Mutating a minibinder against Bola-like protein

The target was Bola-like protein from Opisthokonta, possibly a single domain of it: MDALTADYLHKVIAERLEANLVQVQDMSGGCGLAFAVIIVSPIFQGKNKLMRHRLVNNALKQEMNSIHAFTQKVFTPEEWELQKVNYEN

The starting minibinder: DEEFYRALRELIRLIERLGPDPAEFLLGQAGPLLRQFRWASRIRSRRTRRRIKRMLMDQVDEDFEMVDEQ

The two are predicted to dock like this:
Amino acid sequence: MDALTADYLHKVIAERLEANLVQVQDMSGGCGLAFAVIIVSPIFQGKNKLMRHRLVNNALKQEMNSIHAFTQKVFTPEEWELQKVNYEN
Amino acid sequence: DEEFYRALRELIRLIERLGPDPAEFLLGQAGPLLRQFRWASRIRSRRTRRRIKRMLMDQVDEDFEMVDEQ
């Protein structure tokens, strides 16, 4: 089985979740086994974190079968403006 | 590793007080988190192992925030 790439995940997350910003980091040194993602999308507006995480997990259901470890942080564009200073270090 | 197991155990206690739908979703997260942490502990590279374990602990913290929103 070929490993998933960060570029592939970036593309499918941006498309399926209508994201304005996607950051995908391969935490396994390029082996495609562990990913940490940040997703900024207007579709999260009006939804609590549980519903947002559910949306992401459903959108990536098949890809999750190939990933050993996955974490996500999800924001609306408005929330991201308040948080992005924490990620520009 | 005791910090991760303590945090996960505490999360499971809070889940018991939720309604069935949010409880099922978050409980479904707990098993994979434990499996992922055990997998990460077998990683030979110390730098990669620490990075992934920190990533998983951050996800546990995110799950706590989901409980607080219920």

All structures and outcomes here were predicted by computation, and none was measured in an experiment.

1. After Q29I, Q36L and D58E, the binder was predicted to hold the target far more loosely than the starting design, the first reference. Binder Gln36 had rested against target His68 and Ala69 and hydrogen-bonded to the Phe70 backbone, which a leucine side chain cannot do. That may have mattered, but the mutant could not be placed reliably on the target, and no mutation was isolated.

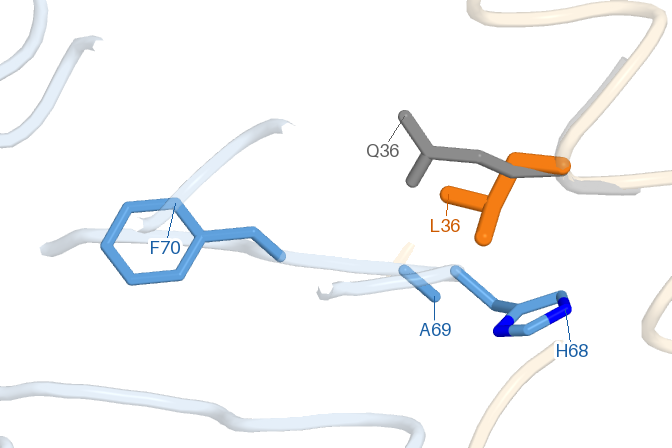
Q36L overlaid on the reference pose near target His68, Ala69 and Phe70, with the old side chain gray, the new one orange and target residues blue. Throughout, dashed lines are the polar contacts of just the one model drawn; only those that persist from model to model count as bonds in the text.

2. Once I52F, L56Y and Q59F were made, the modelled interaction was severely undermined. Binder Ile52 had fitted against target Met27, Ser28 and Ala34, while binder Gln59 had hydrogen-bonded to the backbone of target Gln72. Binder Leu56 had only grazed the surface. No dependable complex emerged, perhaps because the aromatic rings crowded this face of helix 3 while removing its hydrogen bond to Gln72.

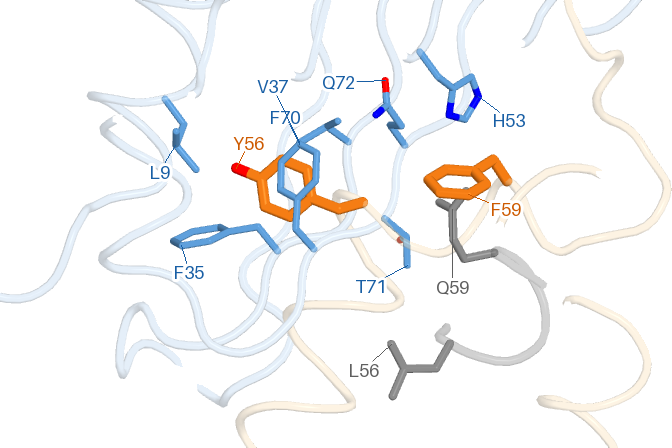
Q59F and L56Y overlaid on the reference pose, with target residues including Phe70, Thr71 and Gln72.

3. G19N, A23R and V60L: probably a far better binder, according to the prediction. None of these positions made lasting contact with the target before or after, so direct contacts did not explain the gain. An effect on the binder's own fold was one possibility. This mutant became the reference.

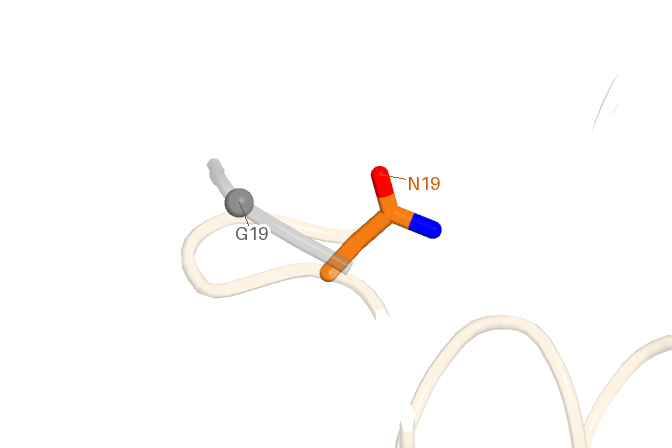
G19N, with the old binder overlaid on the new pose and no target residue near enough to draw.

4. After E24M, R35K and E69D, the predicted grip was much looser than the reference's. Binder Glu24 and Glu69 had formed salt bridges with target Arg54 and Lys49, respectively. Both vanished, plausibly because methionine has no charge and aspartate has less reach. Binder Arg51 also stopped packing against target Met27, and position 35 lost a faint contact with target His68.

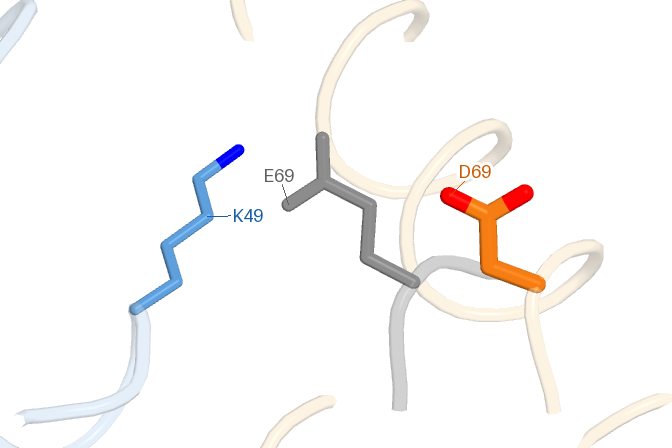
E69D shown with target Lys49.

5. Once R17E and D63Q were made, the computed interaction was strengthened, and both mutations were carried forward. Neither the old nor the new residues engaged the target consistently, which left the improvement unexplained by contacts.

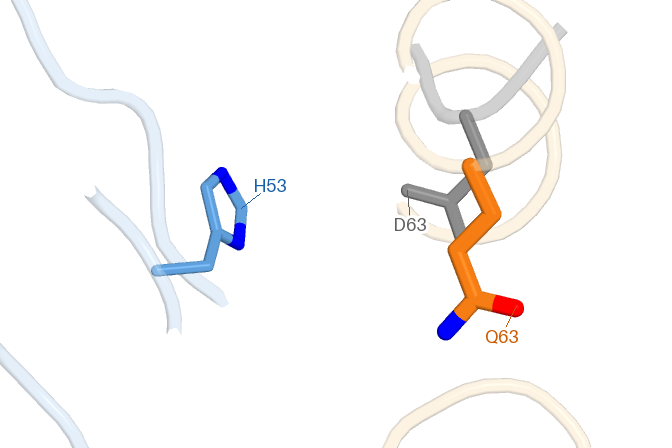
D63Q shown with target His53.

6. E24A, S45D and M66I: by prediction, probably a far worse binder. Alanine could not reproduce the salt bridge from binder Glu24 to target Arg54. Binder Met66 had lain against target Lys49, Leu50 and His53, while Ser45 sat in a binder loop outside the interface. The lost charge was a plausible cause, but the mutant's position on the target was too uncertain to tell.

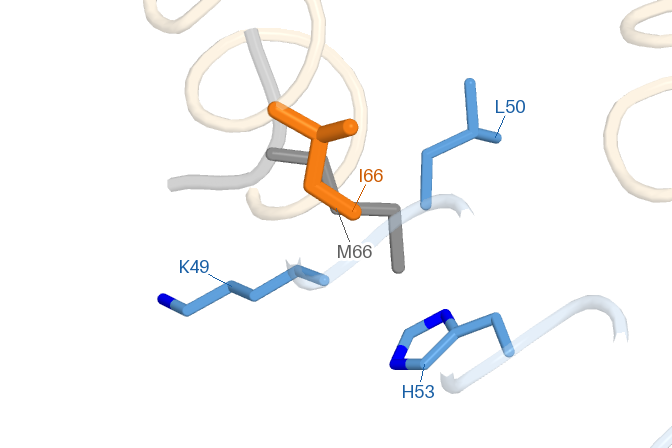
M66I shown with target Lys49, Leu50 and His53.

7. After P32V, R35S and Q63F, the binder was expected to hold on more tightly, and it became the reference. Of the new residues, only Phe63 reached the target, brushing His53. Elsewhere, binder Asp21 replaced Glu24 as the salt-bridge partner of target Arg54, binder Phe25 settled against target His53 and Arg54, and binder Gln29 left target Leu50. Removing a proline from helix 2 may have allowed this shift, though P32V was not tested alone.

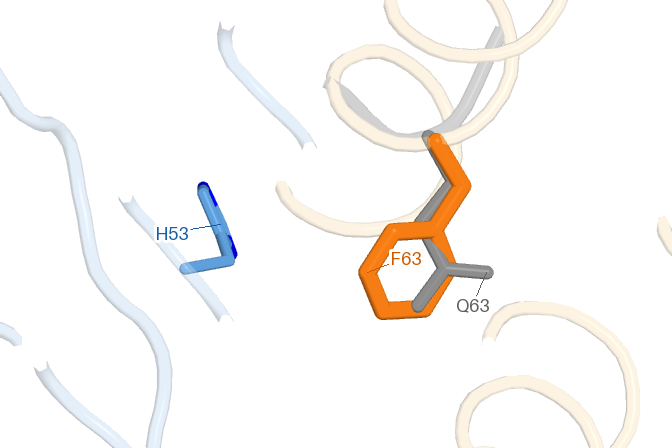
Q63F shown with target His53.

8. Once Q36S, W39L and M66I were made, the predicted interaction was undermined. Binder Trp39 had covered target Leu33, Ala34, His68 and Ala69 and hydrogen-bonded to His68, whereas leucine merely leaned on His68. Binder Ser36 gained a hydrogen bond to that residue's backbone, Ile66 kept methionine's partners, and binder Met55 picked up target Phe35. Losing the broad indole ring therefore seemed the likeliest cost.

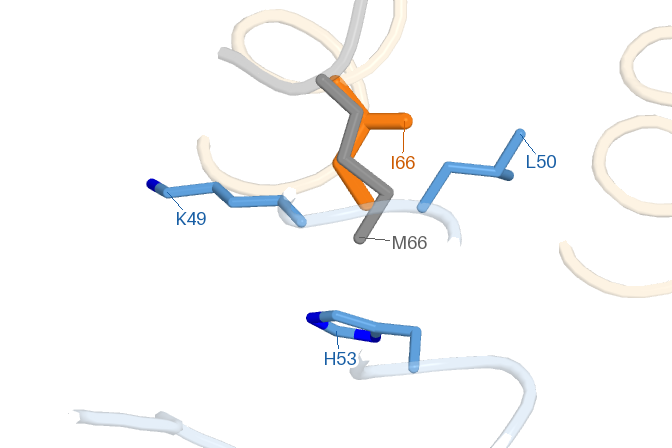
M66I alongside target Lys49, Leu50 and His53.

9. L56Q, E62P and E69Q: probably a much poorer binder, as modelled. Binder Glu62 had formed a salt bridge with target Lys49 and a hydrogen bond with His53. Proline kept neither and may also have distorted helix 3. Binder Gln69 lost glutamate's hold on target Lys49, and binder Met55 slipped off target Ala69. A regained hydrogen bond from binder Gln36 to the target Phe70 backbone did not compensate.

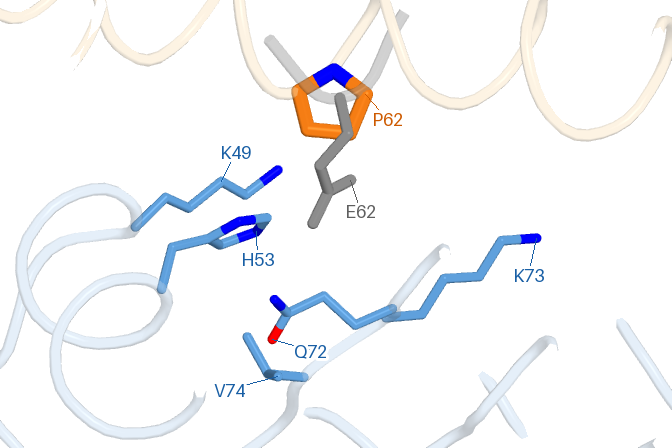
E62P shown with target Lys49, His53, Gln72, Lys73 and Val74.

10. After L14A, Q59E and M66I, the binder was predicted to hold on about as tightly as the reference, which was retained. Binder Glu59, similar in shape to glutamine, still met target Thr71 and hydrogen-bonded to the Gln72 backbone. Binder Ile66 still lay against target Lys49, Leu50 and His53, and position 14 stayed outside the interface. This suggested that M66I had not been the main problem in mutants 6 and 8.

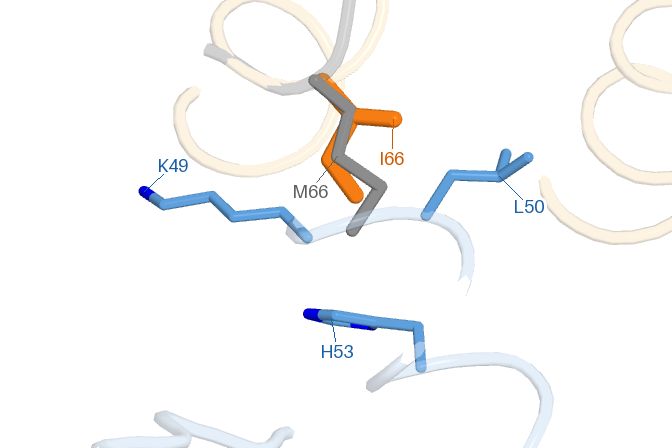
M66I with target Lys49, Leu50 and His53 nearby.

11. Once F25L, Q36E and M55Q were made, the computed interaction was badly undermined, with no trustworthy bound arrangement. Binder Phe25 had spanned target Leu50, His53 and Arg54, and binder Met55 had nestled among target Met27, Ala36, Ala69 and Thr71. A polar amide in that largely nonpolar patch, a new charge beside Ala69 and a smaller side chain at position 25 could all have contributed.

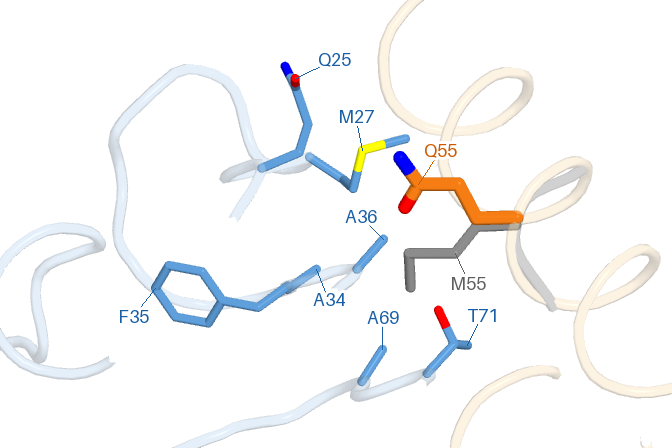
M55Q overlaid on the reference pose, with target residues including Met27, Ala36, Ala69 and Thr71.

12. R51F, I52V and E62M: in the prediction, probably a far weaker binder. Binder Phe51 lost arginine's hydrogen bond to the target Met27 backbone, and the shorter Val52 no longer reached target Ala34. Binder Met62 still touched target Lys49 but offered neither the salt bridge nor the bond to His53. A new salt bridge between binder Glu69 and target Lys49 apparently could not offset these losses.

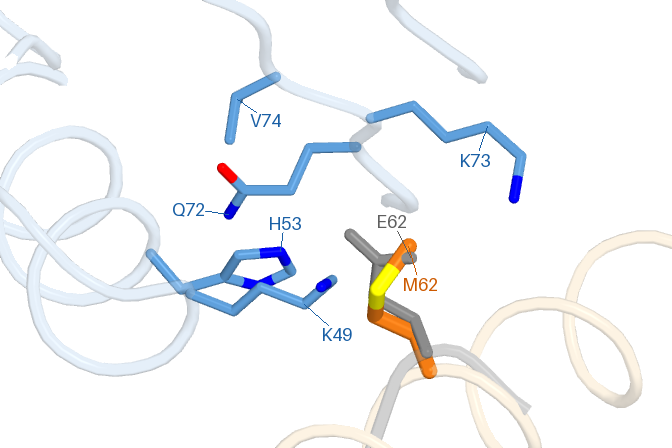
E62M shown with target Lys49, His53, Gln72, Lys73 and Val74.

13. After I52M and M66L, the modelled hold was far looser than the reference's. The contacts explained little. Binder Met52 kept target Met27 and Ala34 and added Ser28, binder Leu66 kept its predecessor's partners, and the only loss was binder Glu62's packing against target Lys49. Side-chain shape may have mattered even where hydrophobic character was preserved.

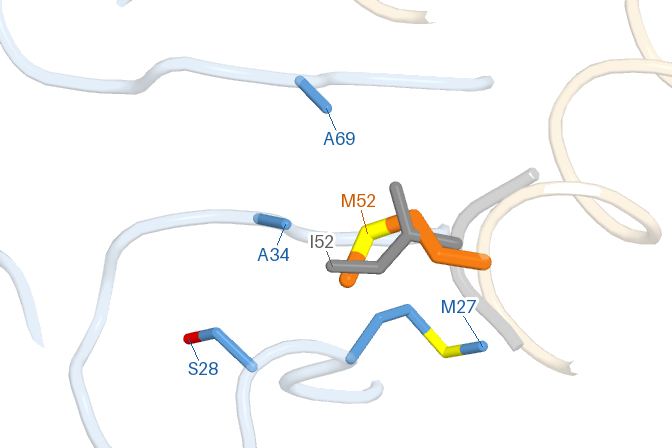
I52M shown with target Met27, Ser28, Ala34 and Ala69.

14. Once Q29N, E62S and E69K were made, the predicted interaction was weakened. Binder Asn29 preserved the hydrogen bond to target Asn57. However, the short Ser62 only skimmed target Lys49 and His53, and binder Lys69 lost the bond to the Lys49 backbone. Removing acids near a target lysine, and adding a positive charge, probably made a poorer electrostatic match.

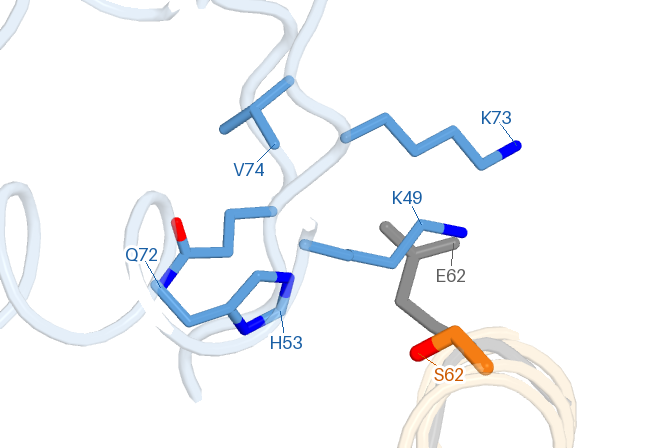
E62S shown with target Lys49, His53, Gln72, Lys73 and Val74.

15. D21R, P22Q and E69R: probably a far worse binder, as computed. Binder Arg21 put a positive charge beside target Arg54, turning a salt bridge into a likely repulsion. Binder Arg69 let go of target Lys49, and binder Glu62 lost target His53. New packing between binder Gln22 and target Leu50 was evidently not enough.

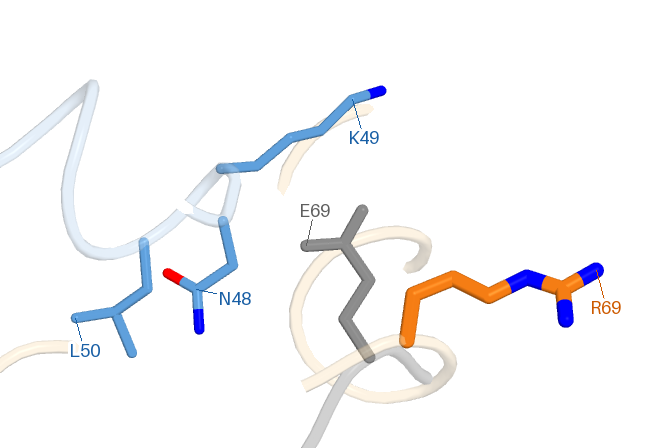
E69R shown with target Asn48, Lys49 and Leu50.

16. After R51H, D58E and Q70K, the binder was expected to hold on more loosely than the reference. Binder His51 still rested on target Met27 but lacked the longer arginine's hydrogen bond to its backbone. Binder positions 58 and 70 remained peripheral, while the unchanged Glu62 lost its contacts with target His53. Either loss could have accounted for the decline.

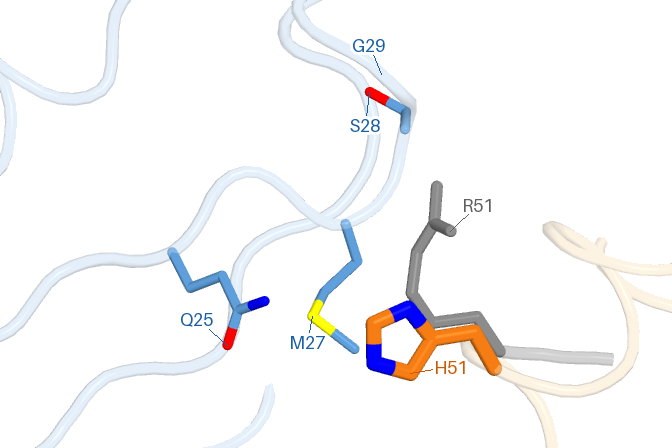
R51H shown with target Gln25, Met27, Ser28 and Gly29.

17. Once Q59I, E62K and E69K were made, the modelled interaction was greatly undermined, and the binder's placement became uncertain. Isoleucine could not supply the side-chain hydrogen bond from binder Gln59 to the target Gln72 backbone. The new lysines replaced glutamates that had engaged target Lys49, so charge repulsion was a reasonable suspect too.

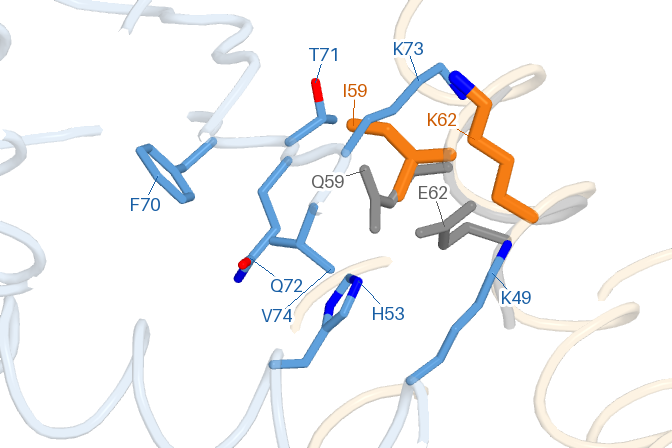
E62K and Q59I overlaid on the reference pose, with target residues including Lys49, His53, Thr71 and Gln72.

18. F25L, E65R and E69M: probably a worse binder, by prediction. Binder Leu25 kept target Leu50 and Arg54 but missed His53. Binder Arg65 and Met69 both disengaged from target Lys49, giving up a salt bridge and a backbone hydrogen bond, respectively. The links from binder Asp21 to target Arg54 and from binder Gln29 to target Asn57 also disappeared, suggesting a broader loosening along the target's helix.

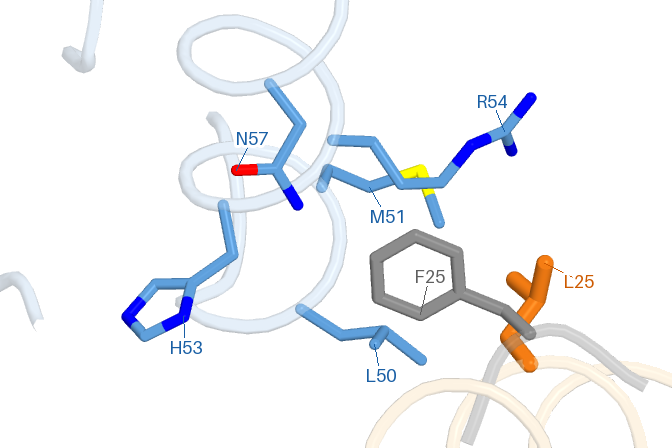
F25L shown with target Leu50, Met51, His53, Arg54 and Asn57.

The best design overall was mutant 7, which carried R17E, G19N, A23R, P32V, R35S, V60L and D63F (by way of Gln63). It was predicted to bind far better than the starting design, with a confidently modelled interface.

Its sequence: DEEFYRALRELIRLIEELNPDPREFLLGQAGVLLSQFRWASRIRSRRTRRRIKRMLMDQLDEFFEMVDEQ

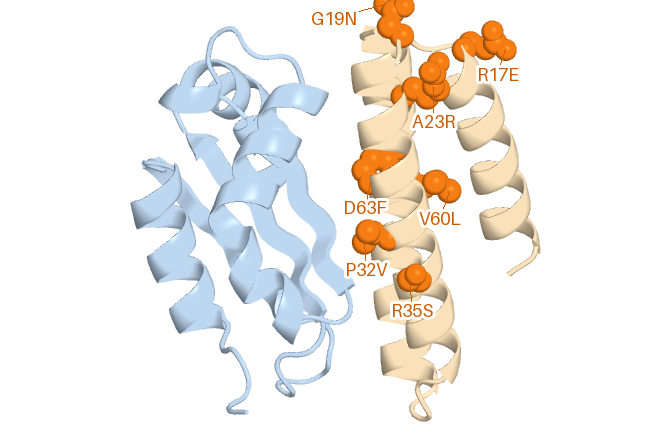
The whole final complex, with the target pale blue, the binder pale orange and side chains that differ from the start as orange spheres.

The retained mutations all lay outside the interface or at its rim. Because mutations always came in groups, the preferences at individual positions remain inferences.

Against the target's strands and neighbouring loops, the predictions favored a broad aromatic at binder Trp39 and well-fitted hydrophobic side chains at Ile52 and Met55. They also favored polar side chains long enough to reach the target backbone: binder Arg51 to target Met27, and binder Gln59 (or glutamate) to target Gln72.

Along the target's helix, they favored binder Phe25 and Met66 over target Leu50 and His53, with isoleucine apparently tolerated at 66. Acids flanked this patch, with binder Asp21 facing target Arg54 and binder Glu62, Glu65 and Glu69 gathered around target Lys49.

The predictions argued against removing those acids or reversing their charge, putting proline at binder position 62, shrinking Trp39 or Phe25, making Met55 polar, or crowding positions 52, 56 and 59 with aromatic rings. They favored keeping this hydrophobic centre and its polar border intact while varying the positions around them.